Scientist: The target is a thiamine pyrophosphate-binding protein from Chloroflexota: MPSDQPVATGVSSEEIVSKLKNLGVDHVICIPDSYQKTLIARLTDDPDISFMIACTEDEAIGINAGLYIGGKNPVLVIQNNGIFASINTIKAIPLDAKIPTLMFVGQFQRDPMLPIEESKSRAVRMVEPTLETWGVPYYRIETPEDIGNIELGYKLAHDTLGPVAIIIGAPTI

The starting design is a 66-residue minibinder: GYYKLLLIVQKEMLKILEEKESLSKEEKEIIKERINRAFGVLKKEAESETLAKTAEKIKKVFMENI

This is the structural model for those sequences.
Amino acid sequence: MPSDQPVATGVSSEEIVSKLKNLGVDHVICIPDSYQKTLIARLTDDPDISFMIACTEDEAIGINAGLYIGGKNPVLVIQNNGIFASINTIKAIPLDAKIPTLMFVGQFQRDPMLPIEESKSRAVRMVEPTLETWGVPYYRIETPEDIGNIELGYKLAHDTLGPVAIIIGAPTI
Amino acid sequence: GYYKLLLIVQKEMLKILEEKESLSKEEKEIIKERINRAFGVLKKEAESETLAKTAEKIKKVFMENI
């Protein structure tokens, strides 16, 4: 029984939203992601958070940058494939223009019973090496003990004026 | 890119000016700081003196009207 436990058990969406609100996050730009379904649902229903869906990750990054410049405190919710699709925009705007950009990245198609390195999904295995190559810091969120990584990532993004990824390694609860 | 960042900034500047009567002094100061930083990047990334002068003119108009 204990040996059959998932490597990544997931984190409460309620706790994630609570952390974001305590940090002063007031906007979320989302590309739908089934891994973060419960998180997205809570964000959609929260009266203190402006939630919107964008058509592409490139667009979402631009909207996020604009909201930040306009005095708001936005974050992104996207899928792992979104990192590949938008990596040049991640460089051109958050990295080059020094825009604090916190990105919640769902590990779509990951089997949480396996370490990321052993995943059958190429996308799951490639997200972190891609971020590393482009100089984008990241933190994993796999178990409840990881919840503090949200605050660490937010602070890093704002201290460095750049992008940081929060890798959601199991479906949110 | 210079043009993508410039378009993002100009769009936000227009929205800010439209809404300025509803902004507190503190909110305006945060916005000014972020605008100044964005234009610092625009000037650094400008591929020509014409583009750099354009960015500076746009910033001055905004700062005079907020």
């Amino acid at each position: 029984m204990p040996s059959d436990q998932p490597v990544a058990t997931g984190v409460s969406s309620e706790e994630i939203v609570s952390k974001l609100k305590n940090l002063g996050v007031d906007h979320v730009i989302c590309i739908p992601d089934s891994y973060q379904k419960t998180l997205i649902a809570r964000l959609t229903d929260d009266p203190d958070i402006s939630f919107m869906i964008a058509c592409t990750e490139d667009e979402a990054i631009g909207i996020n940058a604009g909201l930040y410049i306009g005095g708001k405190n936005p974050v992104l919710v996207i899928q792992n494939n979104g990192i590949f699709a938008s990596i040049n925009t991640i460089k051109a705007i958050p990295l080059d223009a020094k825009i604090p950009t916190l990105m919640f990245v769902g590990q779509f198609q990951r089997d949480p019973m396996l370490p990321i390195e052993e995943s059958k999904s190429r996308a799951v295995r490639m997200v972190e090496p891609t971020l590393e190559t482009w100089g984008v810091p990241y933190y994993r969120i796999e178990t409840p003990e990881d919840i503090g990584n949200i605050e660490l990532g937010y602070k890093l993004a704002h201290d460095t004026l750049g992008p940081v990824a929060i890798i959601i390694g199991a479906p949110t609860i | 890119g210079y043009y993508k960042l410039l378009l993002i900034v100009q769009k936000e500047m227009l929205k800010i000016l439209e809404e300025k009567e509803s902004l507190s002094k503190e909110e305006k100061e945060i916005i000014k700081e972020r605008i100044n930083r964005a234009f610092g990047v625009l000037k650094k990334e400008a591929e020509s003196e014409t583009l750099a002068k354009t960015a500076e003119k746009i910033k001055k108009v905004f700062m005079e009207n907020i």

Where does it sit?

Colleague: Its first two helices lie against a largely helical site, around the target's Ala65 to Lys72, Ile93 and Ala97, and reach a loop at Leu161. All the structures and outcomes here come from computation rather than measurement.

Scientist: The binder's Arg34 hydrogen-bonds to the target backbone at Tyr68 and Lys72, and rests against Tyr68, Ile69 and Gly71. What does R34V do?

Colleague: Computed binding goes down sharply, and no reliable pose emerges. Valine is short and its side chain cannot hydrogen-bond, so it probably removes an anchor.

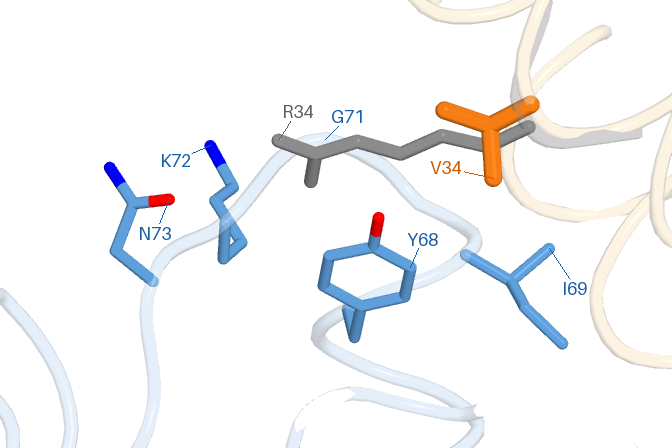
R34V laid onto the earlier pose near target Tyr68, Ile69 and Lys72, with the old side chain gray, the new one orange and target residues blue. The close-ups each come from a single predicted structure, whose polar contacts are dashed; the text goes by what most predictions agree on, which may be fewer bonds.

Scientist: And R34H, at the same position?

Colleague: That is predicted to be severely damaging, with no dependable placement. Histidine can donate hydrogen bonds, but likely lacks arginine's reach.

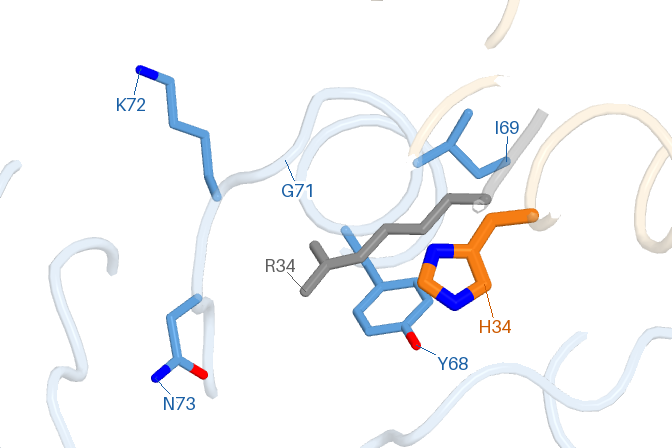
R34H beside target Tyr68, Ile69 and Lys72.

Scientist: I31F/R34I changes that arginine along with the binder's Ile31, which touches target Gly70. What happens?

Colleague: A large predicted loss, and the binder's position becomes uncertain. Losing arginine could suffice, so the phenylalanine cannot be judged.

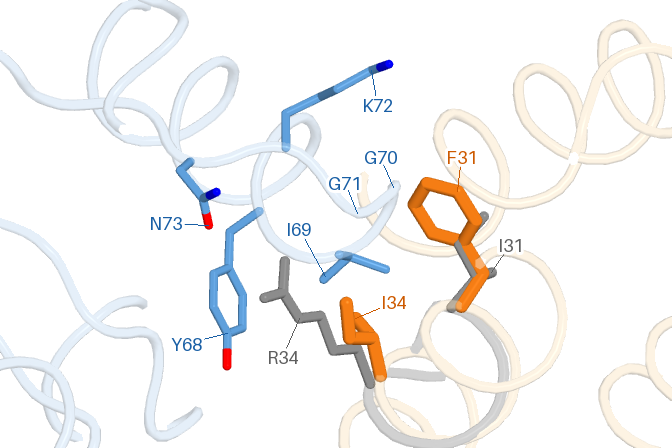
I31F/R34I laid onto the earlier pose, with target Tyr68 through Asn73.

Scientist: What about V9I? The binder's Val9 just grazes target Ile69.

Colleague: It is predicted to be advantageous and becomes the baseline. The binder shifts, setting Ile9 against target Gly62 and Ala65. Binder Leu5 trades target Ala97 for Thr89, binder Ile8 trades Ala65 for Glu59 and Ile63, and binder Lys4 leaves Ile93. The extra carbon may fill space over the small glycine and alanine.

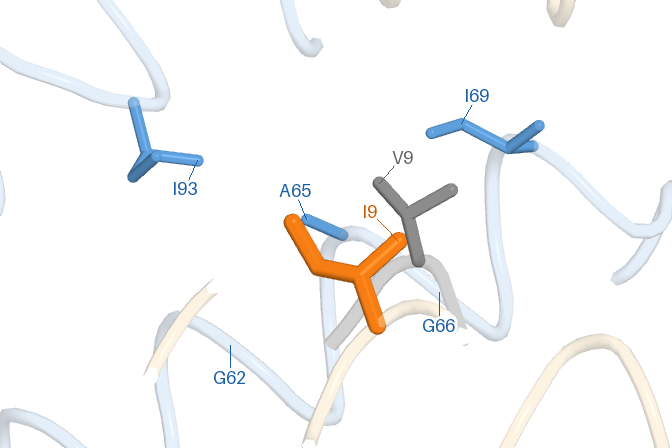
V9I, with the old binder laid onto the new pose near target Gly62, Ala65 and Ile69.

Scientist: In this baseline, binder Lys4 forms a salt bridge with target Glu59, and binder Ile35 touches target Ile69. How does K4E/I35H fare?

Colleague: Computed binding falls steeply, leaving no trustworthy pose. Glutamate may repel Glu59, and polar histidine may suit Ile69 poorly, but the effects cannot be separated.

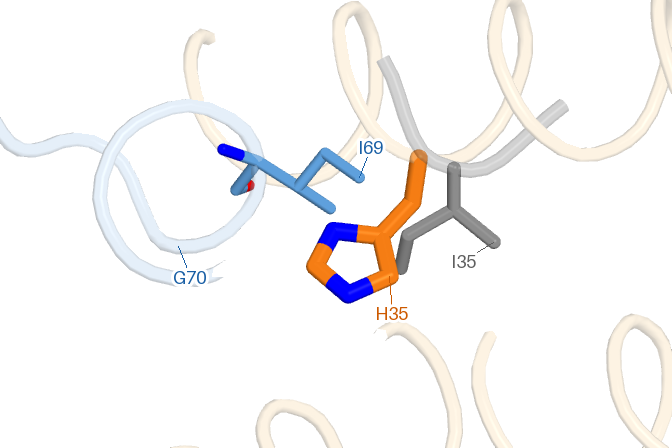
I35H beside target Ile69 and Gly70.

Scientist: And L42M, where the binder's leucine meets target Ala97?

Colleague: It is predicted to be tolerated, and the baseline stays. Methionine still meets Ala97, though binder Val41 loses target Asp96. One hydrophobic chain seems to stand in for another of similar size.

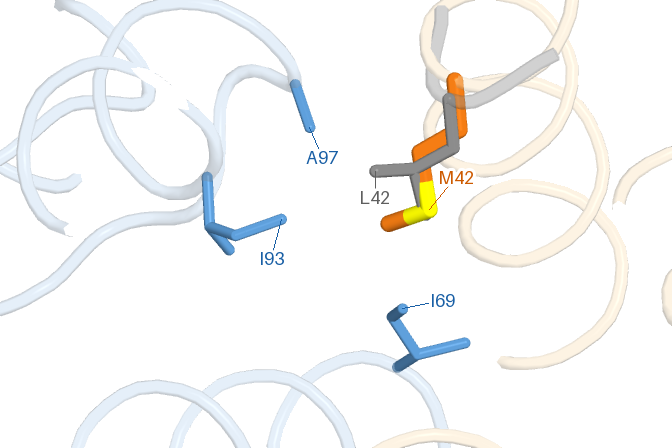
L42M with target Ile69, Ile93 and Ala97.

Scientist: Binder Ala38 touches target Ile69, while Thr50, on the binder's third helix, has no lasting target contact. What comes of A38T/T50E?

Colleague: A predicted gain, and both substitutions enter the baseline. Thr38 keeps Ile69 and adds target Ile99, while binder Ile35 slips away from Ile69. Glu50 makes no steady contact, so threonine's added packing is the likelier cause, though this pair alone cannot show that.

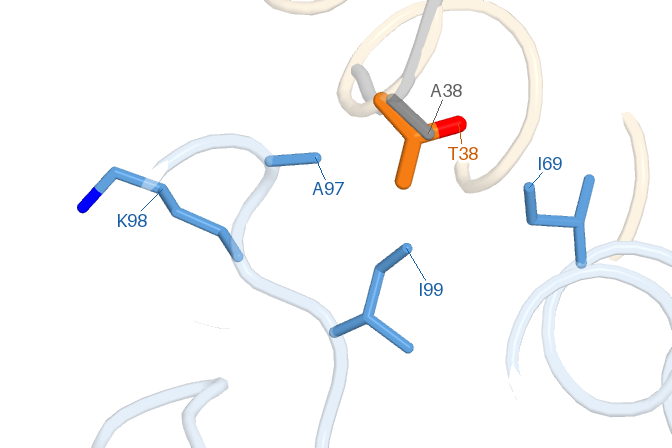
A38T with target Ile69, Ala97 and Ile99.

Scientist: What about E12S/R34N? Binder Glu12 lies against target Ile63 and Gly66, and binder Arg34 now holds the backbone of target Tyr68 while touching Tyr68 and Ile69.

Colleague: The mutant is predicted to be very damaging, with no convincing arrangement of the complex. Asparagine is probably too short to replace arginine, and serine's share is unknown.

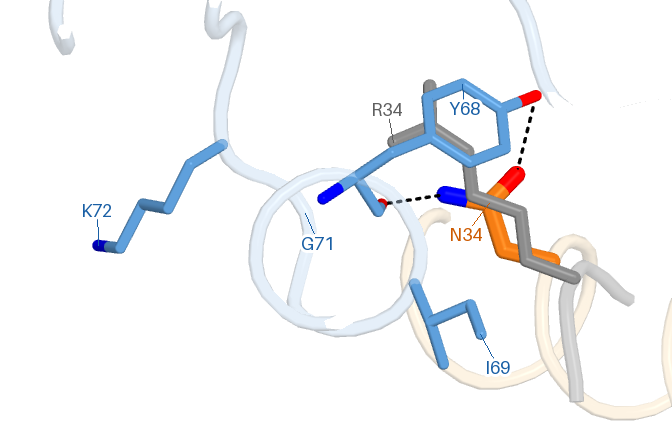
R34N near target Tyr68, Ile69 and Lys72.

Scientist: Binder Arg37 hydrogen-bonds to target Tyr68 and the Lys98 backbone, and touches Leu161. What if I9L/R37F replaces it along with the isoleucine over target Gly62 and Ala65?

Colleague: Computed binding drops a long way. Phe37 touches target Lys98 and Leu161 without hydrogen bonds, and Leu9 moves to target Ile69. The pose shifts, giving binder Arg34 and Ile35 new contacts but undoing those that Leu5 and Ile8 gained with V9I. Either the lost bonds or leucine's different branching could be responsible.

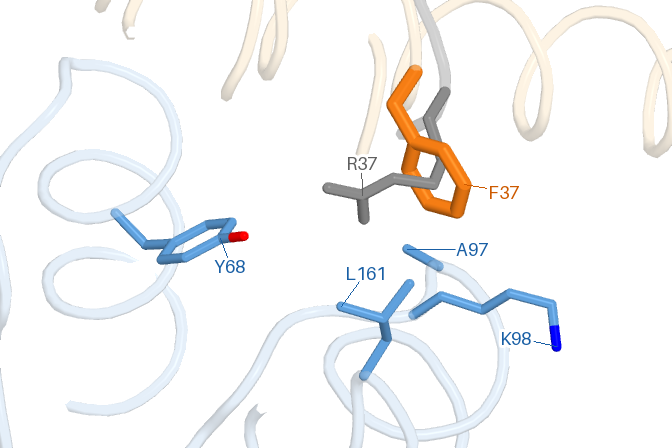
R37F with target Tyr68, Lys98 and Leu161.

Scientist: E50T restores the binder's threonine at a position without steady target contact. Does it matter?

Colleague: Computed binding is essentially unchanged, so the baseline keeps Glu50. Threonine makes no lasting contact either, which points to A38T as the source of the earlier gain.

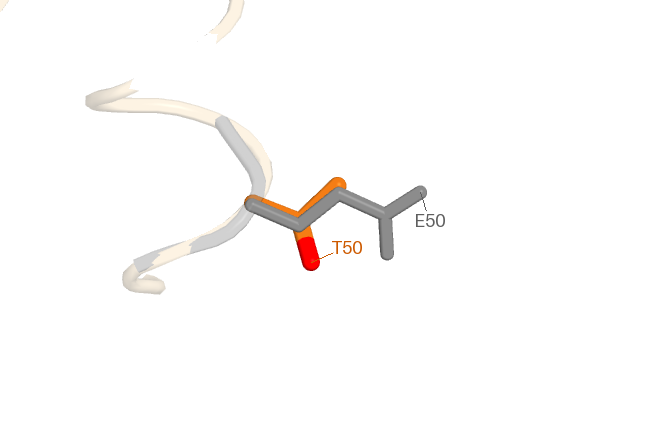
E50T, with no target residue close enough to draw.

Scientist: Binder Ile8 touches target Glu59, Gly62 and Ile63, and binder Val41 touches target Asp96 and Ala97. How about I8F/V41R?

Colleague: The pair is predicted to be neutral and is not carried forward. Phe8 loses Ile63, while Arg41 keeps valine's partners, adds target Lys98 and hydrogen-bonds to the Asp96 backbone. Binder Leu5 and Glu45 also reach target Asp58 and Asp96, respectively. Gains and losses may cancel, but the contacts do not settle it.

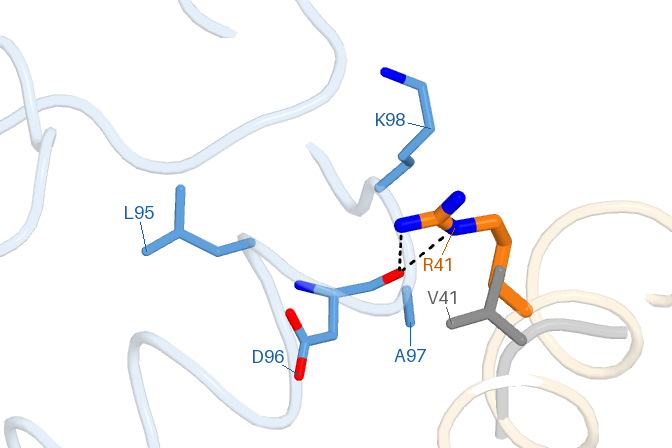
V41R beside target Asp96, Ala97 and Lys98.

Scientist: And T38W, where the binder's threonine lies against target Ile69 and Ile99?

Colleague: It brings a large predicted loss. Tryptophan keeps only Ile69 and the binder moves. Its Tyr2 and Arg34 gain hydrogen bonds, but its Leu5 leaves target Thr89 and its Ile8 leaves target Glu59 and Ile63. The ring is probably too bulky for this spot.

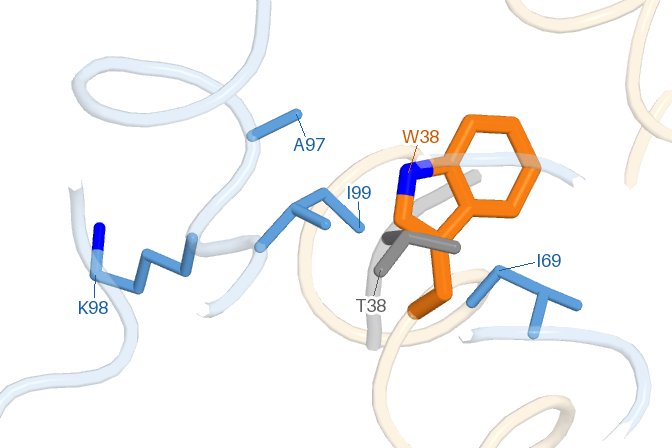
T38W with target Ile69, Ala97 and Ile99.

Scientist: R34K/I35Y replaces the arginine bonded to target Tyr68's backbone and an isoleucine now only brushing target Ile69. What is the result?

Colleague: Computed binding goes far down. Lys34 still touches Tyr68 and Ile69 but lacks the hydrogen bond, and Tyr35 hardly engages. Binder Arg37 also loses target Tyr68 and Leu161, though it and binder Tyr2 find new partners. Positive charge alone may be insufficient at position 34, but the tyrosine could share the blame.

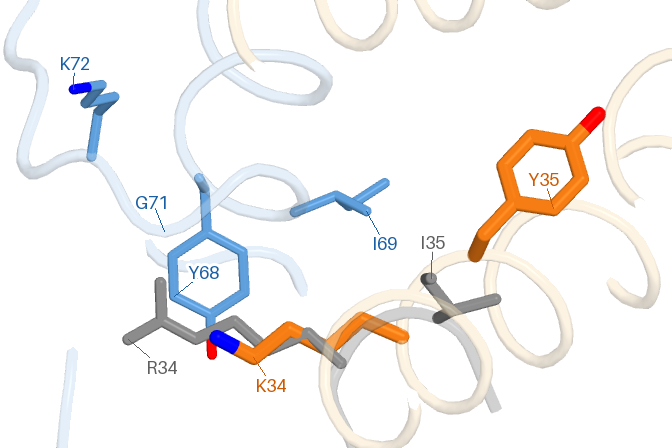
R34K/I35Y near target Tyr68, Ile69 and Lys72.

Scientist: What about L5F/R34Y, changing that arginine and the binder leucine that rests on target Thr89 and Ile93?

Colleague: It is predicted to be highly damaging, and the binder cannot be placed reliably. That matches the other mutants lacking Arg34, so it says little about Phe5.

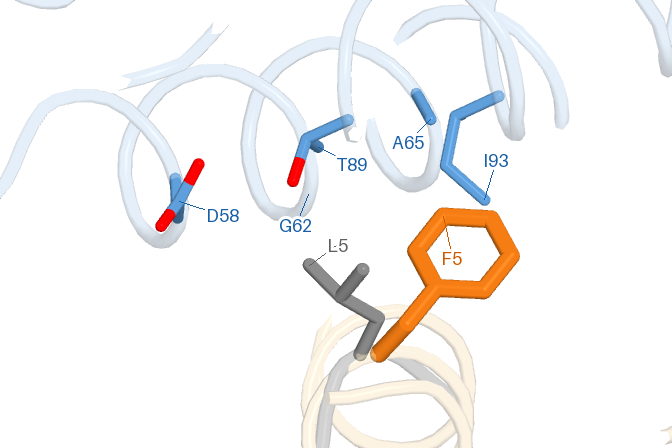
L5F laid onto the earlier pose near target Gly62, Thr89 and Ile93.

Scientist: I9N/I35F changes the binder's isoleucine over target Gly62 and Ala65, and the one skimming Ile69. How does it do?

Colleague: The predicted loss is large. Phe35 meets Ile69, but Asn9 leaves Gly62 and Ala65, and the shifted binder gives up target Glu59, Ile63 and Thr89 contacts at its Leu5 and Ile8. A polar amide probably suits that nonpolar patch poorly, although neither substitution is isolated.

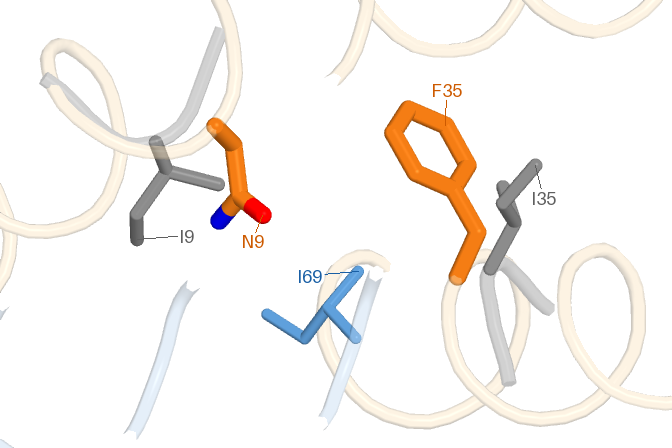
I9N/I35F beside target Ile69, with the old binder laid onto the new pose.

Scientist: And E12A/L42F? Binder Glu12 touches target Ile63 and Gly66, and binder Leu42 touches target Ala97.

Colleague: Computed binding goes up greatly, making this the baseline. Ala12 keeps the same partners, and Phe42 spans target Ala97 and Ile93. Binder Ile16 gains target Leu67, binder Glu19 and Glu21 form salt bridges with target Lys72, and binder Glu45 no longer sits near the like-charged target Asp96. Alanine may let the helix settle closer while phenylalanine fills a hydrophobic gap, but neither can be credited alone.

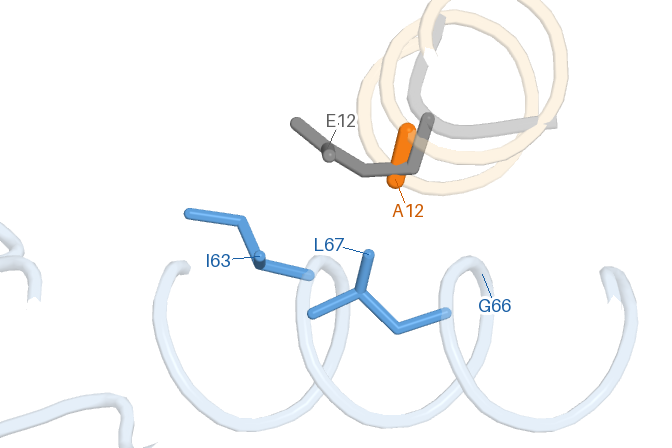
E12A with target Ile63, Gly66 and Leu67.

Scientist: Which design is best overall?

Colleague: The one carrying V9I/E12A/A38T/L42F/T50E, with a confidently modelled interface and a large predicted gain over the start: GYYKLLLIIQKAMLKILEEKESLSKEEKEIIKERINRTFGVFKKEAESEELAKTAEKIKKVFMENI

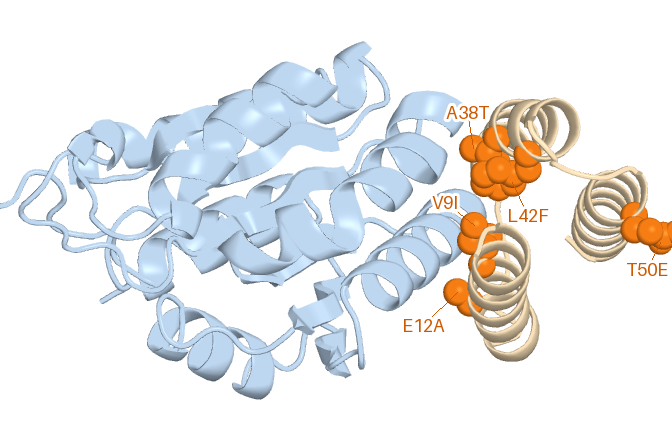
The final complex, with the target pale blue, the binder pale orange and side chains that differ from the start as orange spheres.

Scientist: So what does this target want from a binder?

Colleague: On the binder's first helix, the predictions favor nonpolar side chains fitted to the target's small residues, notably Ile9 over target Gly62 and Ala65, supported by binder Leu5 and Ile8. Acidic residues at binder positions 19 and 21 complement target Lys72.

On the second helix, they favor Arg34 reaching the backbone of target Tyr68, probably Arg37 hydrogen-bonding nearby, and a compact Thr38 against target Ile69 and Ile99. A small Ala12 and an aromatic Phe42 on the binder are favored as a pair, while position 50 accepts threonine or glutamate alike.

They argue against replacing the binder's Arg34 or putting tryptophan's bulk at 38. Less certainly, since those substitutions come in pairs, they disfavor leucine or asparagine at 9, phenylalanine at 37, and a negative charge facing target Glu59.